Mutations in a nanobody designed against a high-potential iron-sulfur protein

The starting design was a 124-residue nanobody (VHH), modelled with its three CDR loops and part of its framework against a gammaproteobacterial high-potential iron-sulfur protein. All structures and binding effects here are a model's predictions, plausible estimates rather than measurements. Residues are numbered sequentially along each chain, not by an antibody scheme.

Target sequence: MPKIKESDPIAQSLKYVHDASSVDPAQRANPAADQTCANCALVQGPDGDEWRPCQIFPGKLVNAAGWCSVWAPQA

Starting nanobody sequence: EVQLVESGGGLVRAGGSLRLSCAASLRGLTGDLILMGWFRQDPGKEREFVAAILWDDGVTSYPDSVKGRFTISKDNARNAVYLQMNNLKPEDTAVYYCAVGVFDYDYRRLYDYWGQGTQVTVSS

In silico complex, binder last:
Amino acid sequence: MPKIKESDPIAQSLKYVHDASSVDPAQRANPAADQTCANCALVQGPDGDEWRPCQIFPGKLVNAAGWCSVWAPQA
Amino acid sequence: EVQLVESGGGLVRAGGSLRLSCAASLRGLTGDLILMGWFRQDPGKEREFVAAILWDDGVTSYPDSVKGRFTISKDNARNAVYLQMNNLKPEDTAVYYCAVGVFDYDYRRLYDYWGQGTQVTVSS
Repeated sequence: MPKIKESDPIAQSLKYVHDASSVDPAQRANPAADQTCANCALVQGPDGDEWRPCQIFPGKLVNAAGWCSVWAPQA
Repeated sequence: EVQLVESGGGLVRAGGSLRLSCAASLRGLTGDLILMGWFRQDPGKEREFVAAILWDDGVTSYPDSVKGRFTISKDNARNAVYLQMNNLKPEDTAVYYCAVGVFDYDYRRLYDYWGQGTQVTVSS
């Protein structure tokens, strides 16, 4: 399964980045200090993997340290 | 409630074309982001992503296995998505599912809805 590119149109549309720390705080609804794909409710695959599937980016792996504008807290 | 109805499946010879349709009842559905798409499942295999479109801006996504052969499109007036499948191959044989993902920013939750599927069979 290919890794998502930050340049992919769907990634740009949802403001996905590989490194959550690079996100301008003005671009987020919440402070991003601890928000990453690794703790996102939409991420799939084994915990601890660097690259994981994501429900909002079908067919692509996201970086566990990444972030996107639809980040959701785990229950 | 969201309802998804697929149609357009059937039997076609290799090299042929089919067009799948998915009519969506989205009335009462509230959300900040709507992603519509197609998935397929071969017996004994996991469900495979085929195509997606972001409803508002029309951005599409495809895996390499279908890129250039399959095209997703939408009809806003009918709340429908279509999958044009050209140059079909026997390995495209599968049950094809329409799906809708709805992200609600206030609840920060993805709701997903799936159709019942339509069979596509490509004979050599």

The starting interface was largely nonpolar. In CDR1, Leu33 rested on the target's helical Leu14, and Leu35 on its loop residue Pro58, which framework Phe49 also covered along with Gly59. In CDR2, Leu54 met the target's helical Ile10, Val59 met Pro9 and Ile10, and Asp57 hydrogen-bonded to Ser13. CDR3 lay against target loops: Phe103 on Val70, Arg108 along Trp71, Ala72 and Pro73, and Leu110 on Leu42, Gln55 and Ile56. Each round mutated the best design so far, called the template, and was compared with it.

Round 1 introduced L33G, removing the CDR1 side chain that rested on the target's Leu14. Predicted binding was reduced, and the mutation was dropped. The variant could not be placed reliably on the target, perhaps because glycine both gave up a hydrophobic contact and loosened the loop.

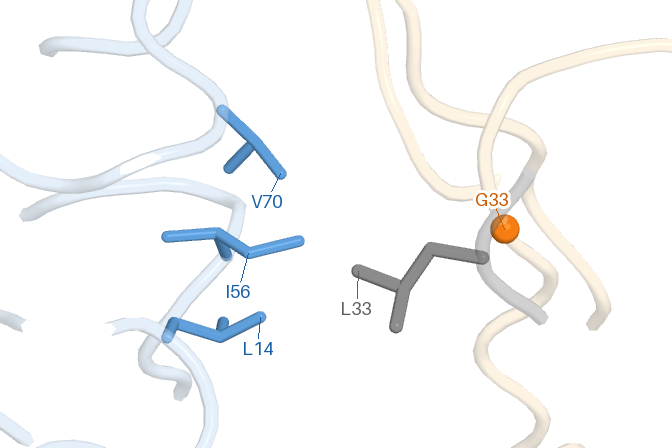
L33G near target Leu14, Ile56 and Val70, with the old side chain in gray, the new residue in orange and target residues in blue. Dashes in these pictures mark polar contacts in a single prediction; some don't hold up in repeat predictions, and the text doesn't count them.

Round 2 combined Y105N+L110W in CDR3, where Tyr105 had grazed the target's Ser69 and Leu110 had lain against Leu42, Gln55 and Ile56. The pair was predicted to be neutral, so the template stayed. Asn105 made no lasting contact, and Trp110 kept Leu42 and Ile56 but not Gln55. Hydrogen bonds appeared from the nanobody's Arg108 to the target's Trp71 backbone and from its Asp112 to Gln55. Gains and losses may have cancelled.

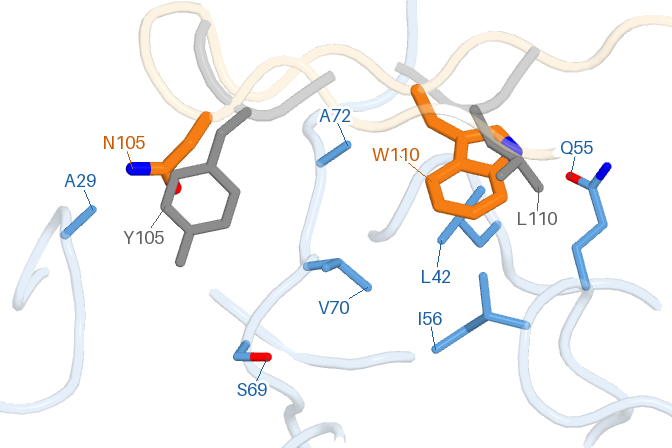
Y105N+L110W with target residues including Leu42, Gln55, Ile56 and Ser69.

In round 3, L33Y put an aromatic ring in place of the leucine touching the target's Leu14. This variant scored far below the template, and its binding mode was uncertain. With glycine also disfavored, the site appeared to suit a medium-sized aliphatic side chain, tyrosine probably being too bulky or too polar.

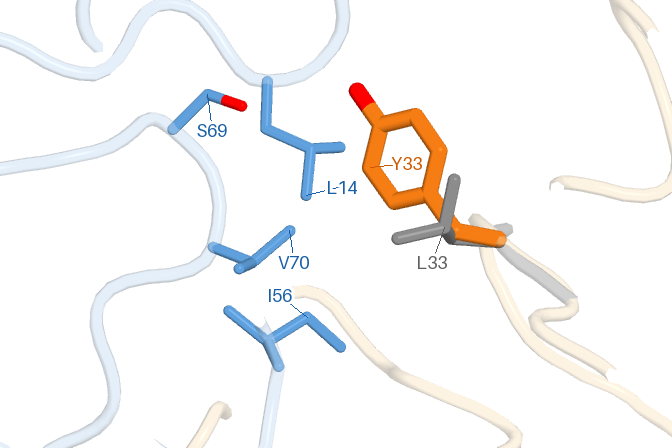
L33Y laid onto the template's pose, with target Leu14, Ile56, Ser69 and Val70.

Round 4 tested D32S+Y105F. Asp32 in CDR1 had no persistent target contact, while Tyr105 only brushed the target's Ser69. Predicted binding was improved, and the double mutant became the template. Ser32 likewise stayed clear of the target, but Phe105 settled against Val70. The nanobody's Arg108 lost its contact with Pro73 and gained hydrogen bonds to the backbone of Ser69 and Trp71. Removing the hydroxyl may have let the ring sit on a nonpolar surface, although neither mutation was tested alone and the loss of the Asp32 charge could also have mattered.

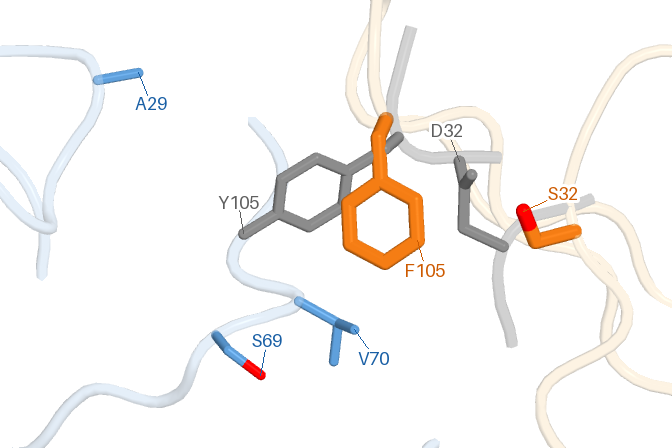
D32S+Y105F with target Ala29, Ser69 and Val70.

Round 5 made L54H+S61V in CDR2. In the current template, Leu54 contacted the target's Ile10 and Leu14, and Ser61 lay at the edge of Ile10. The variant was expected to be a much weaker binder and was set aside. No dependable complex emerged. A polar imidazole would plausibly suit these aliphatic helix residues poorly, but its effect could not be separated from that of Val61.

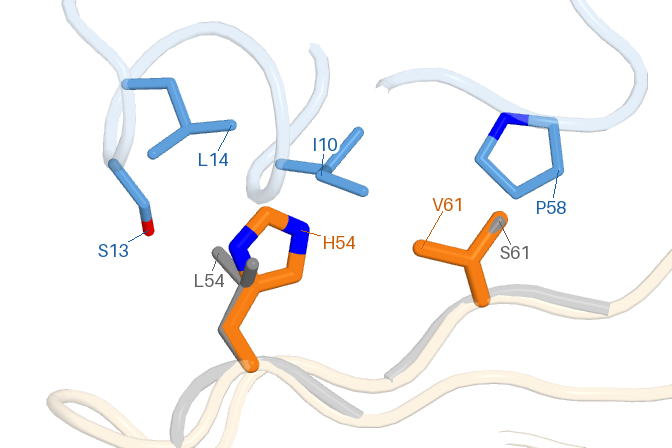
L54H+S61V laid onto the template's pose, with target Ile10, Ser13, Leu14 and Pro58.

Round 6 used F103Y to add a hydroxyl to the CDR3 ring that now lay on the target's Val70 and Ala72. The mutation was predicted to be deleterious and was not kept. Tyr103 retained only Ala72. The nanobody also lost the contact of Phe105 with Val70 and the hydrogen bonds from Arg108 to the Ser69 and Trp71 backbone. Accommodating the hydroxyl probably shifted the ring, and its CDR3 neighbors with it.

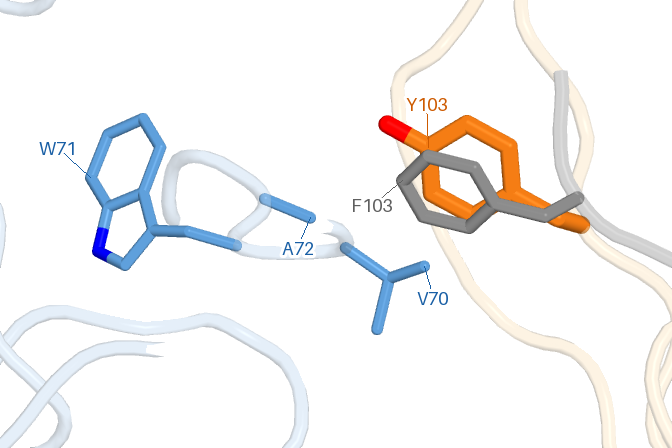
F103Y with target Val70, Trp71 and Ala72.

In round 7, F103S exchanged the same ring, with its contacts to Val70 and Ala72, for a small polar side chain. Predicted binding was sharply reduced. The model found no convincing placement for this variant. Together with the tyrosine result, this suggested that the patch favored a large, wholly nonpolar partner.

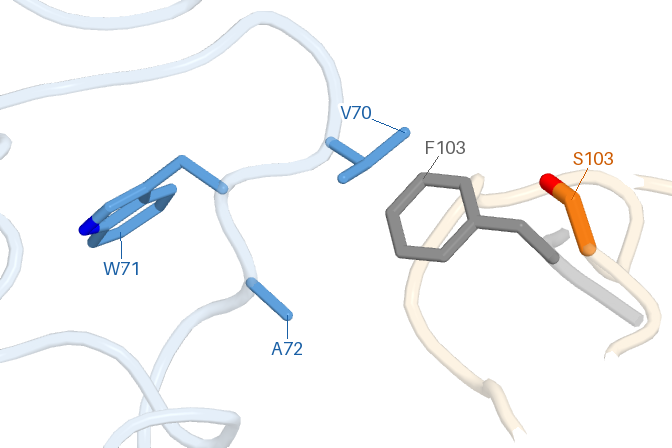
F103S laid onto the template's pose, with target Val70, Trp71 and Ala72.

Round 8 introduced L35Y at a CDR1 leucine that, in this template, only skimmed the target's Ile56. The variant scored above the template and replaced it. Tyr35 made a fuller contact with Ile56, while the nanobody's Ile34 lost touch with Ile56, Leu54 with Leu14, and Arg108 with Ala72. The ring's contact may have helped, but with these losses the contacts did not clearly account for the gain.

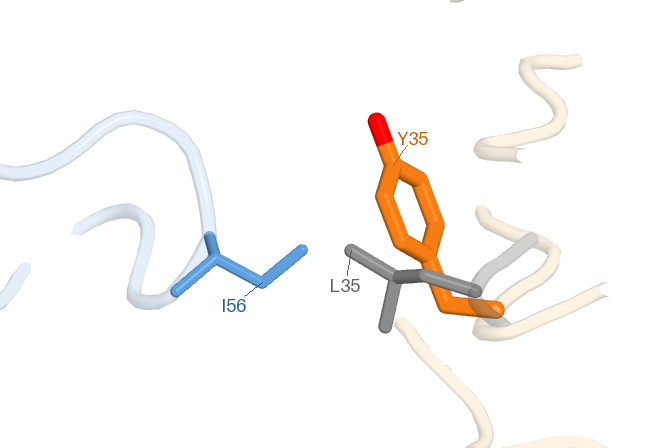
L35Y with target Ile56.

Round 9 shortened the CDR2 valine covering the target's Pro9 and Ile10, through V59A. Relative to the new template, this was predicted to be strongly deleterious. Ala59 still reached Pro9 but no longer Ile10, and the nanobody's Leu54 regained its contact with Leu14 without making up the difference. Valine's branched side chain was probably needed to cover both helix residues.

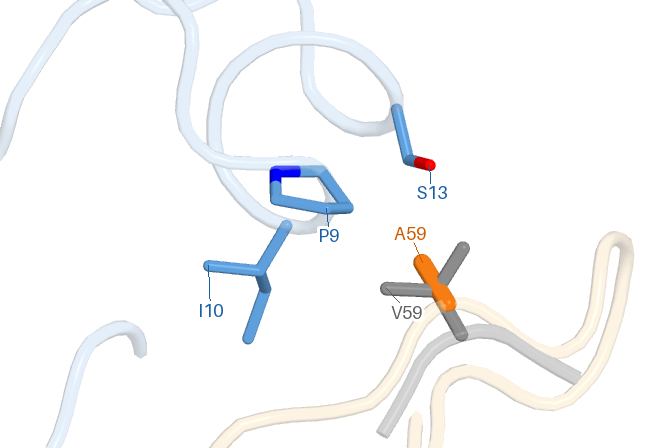
V59A with target Pro9, Ile10 and Ser13.

In round 10, D57N removed the charge from the CDR2 residue hydrogen-bonded to the target's Ser13. Predicted binding was essentially unchanged, and Asp57 was retained. Asn57 formed a hydrogen bond to the same serine, suggesting that a polar group of the right reach mattered more than a negative charge.

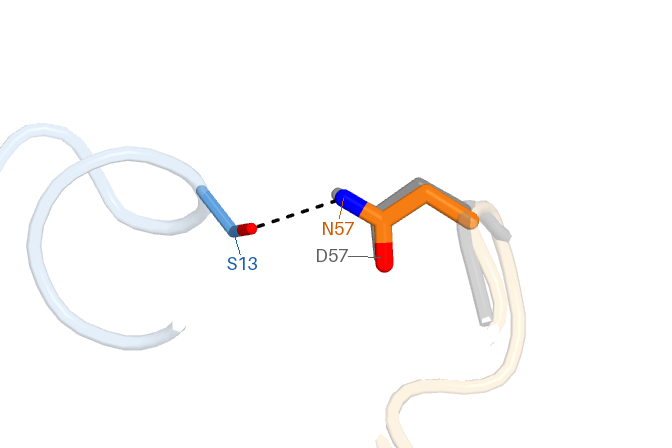
D57N with target Ser13.

Round 11 tested S61G, at the serine that lightly touched the target's Ile10. A much weaker binder was expected from this change, which was discarded. The complex was no longer well defined. So slight a contact did not explain the result. The serine may have supported the local structure of CDR2, which would also be consistent with the earlier variant carrying valine here.

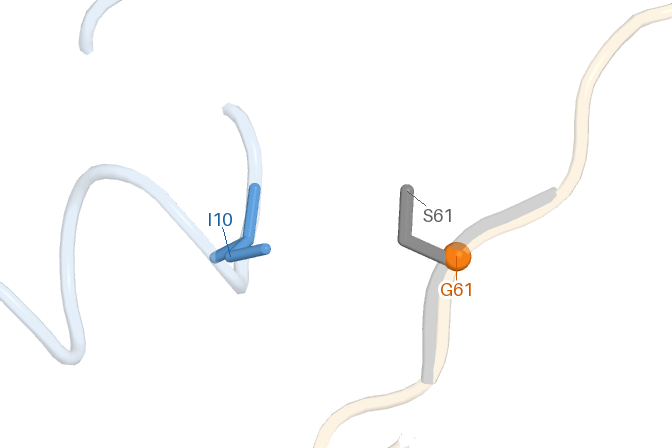
S61G laid onto the template's pose, with target Ile10.

Round 12 paired F103I+D112L in CDR3. Phe103 lay on the target's Val70 and Ala72, and Asp112 was in marginal contact with Gln55. The double mutant scored far below the template, with no trustworthy binding arrangement. Isoleucine, though nonpolar, may not have replaced the ring's flat surface, and leucine removed a polar group beside a glutamine. Either change, or both, could have been responsible.

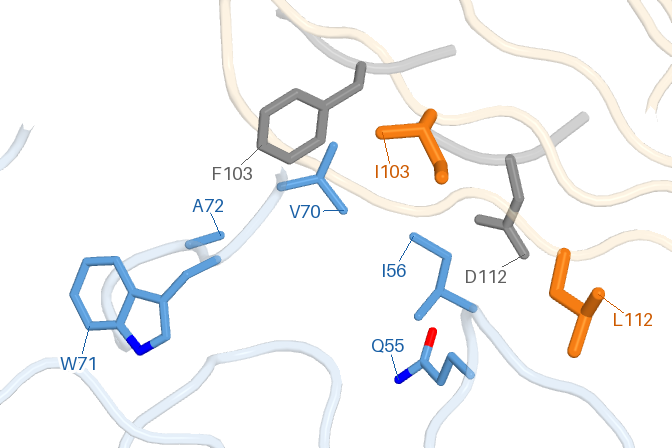
F103I+D112L with target Gln55, Ile56, Val70, Trp71 and Ala72.

In round 13, Y107F removed the hydroxyl from a CDR3 tyrosine that had only a glancing contact with the target's Pro73. Predicted binding was greatly reduced, and the template stood. The variant's position on the target was unresolved. Interface contacts offered little explanation, though the hydroxyl might have helped hold the loop in shape from within the nanobody.

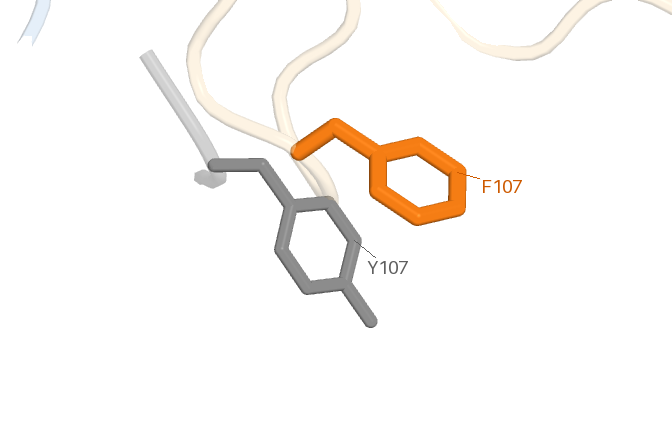
Y107F laid onto the template's pose, with no target residue close enough to be drawn.

Round 14 applied L54P+V59F to the CDR2 residues facing the target helix, Leu54 on Ile10 and Val59 on Pro9 and Ile10. The combination was predicted to be highly deleterious and was not adopted. It yielded no reliable model of the complex. Proline could have distorted the loop and phenylalanine could have crowded the helix, but their individual effects remained unknown.

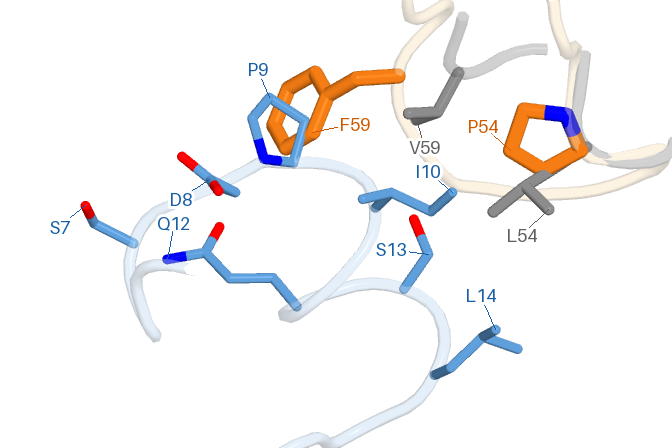
L54P+V59F laid onto the template's pose, with target residues including Pro9, Ile10, Ser13 and Leu14.

Round 15 made R108W. The CDR3 arginine had lain against the target's Trp71 and hydrogen-bonded to the backbone of Ser69 and Trp71. The mutant was expected to bind far more weakly than the template, which was kept. Its orientation on the target was uncertain. A rigid indole probably could not reproduce the way arginine's long, flexible side chain presented hydrogen-bond donors to the backbone carbonyls.

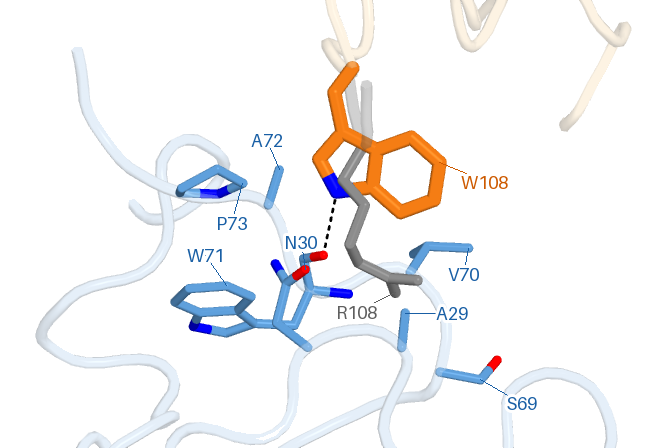
R108W with target residues including Ser69, Val70, Trp71, Ala72 and Pro73.

Round 16 introduced Y35I, replacing the CDR1 ring that rested on the target's Ile56. The mutation was predicted to be beneficial and was carried forward. Ile35 touched Ile10 and Ile56 only lightly, and the nanobody's Arg108 kept its hydrogen bonds while no longer lying against Trp71. The contacts did not explain why isoleucine outranked tyrosine, which had outranked leucine. Extensive contact with Ile56 was apparently unnecessary here, and the beta-branched residue may instead have steadied the strand at the base of CDR1.

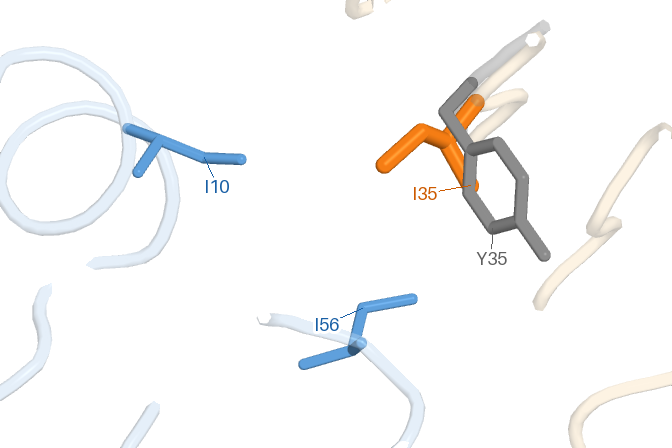
Y35I with target Ile10 and Ile56.

The round 16 variant was the best design overall. It differed from the start by D32S+L35I+Y105F, scored far above it, and had a confidently predicted interface.

Final nanobody sequence: EVQLVESGGGLVRAGGSLRLSCAASLRGLTGSLIIMGWFRQDPGKEREFVAAILWDDGVTSYPDSVKGRFTISKDNARNAVYLQMNNLKPEDTAVYYCAVGVFDFDYRRLYDYWGQGTQVTVSS

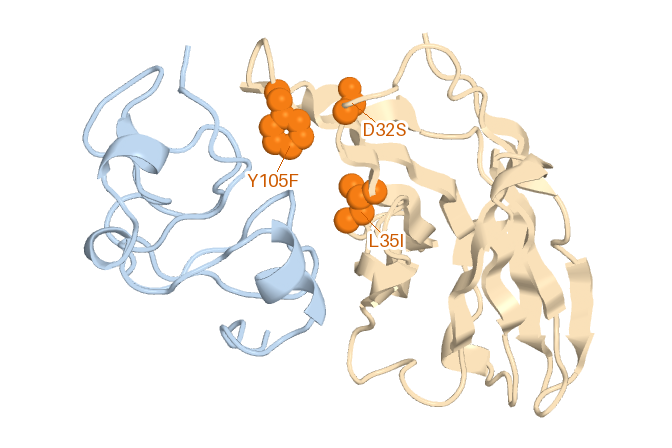
The whole final complex, with the target in pale blue, the nanobody in pale orange and the side chains that differ from the start as orange spheres.

Overall, the predictions favored close-fitting nonpolar side chains with a few well-placed hydrogen bonds. Against the target helix, they favored the nanobody's Leu33 on Leu14, Leu54 on Ile10, Val59 on Pro9 and Ile10, and either Asp or Asn at position 57 for Ser13. Against the target loops, they favored Phe103 on Val70 and Ala72, Phe105 on Val70 (introduced together with Ser32), and Arg108 bonded to the backbone of Ser69 and Trp71. The nanobody's Leu110 covered Leu42, Gln55 and Ile56, with tryptophan tolerated in one double mutant, while the untested Phe49 covered Pro58. Isoleucine was the best residue tried at position 35.

The predictions argued against glycine or tyrosine at nanobody position 33, shortening Val59, adding polarity at 103, replacing Arg108 with tryptophan, and the double mutants that altered Leu54. They also favored keeping Ser61 and Tyr107, where small changes were very costly even though both residues hardly met the target.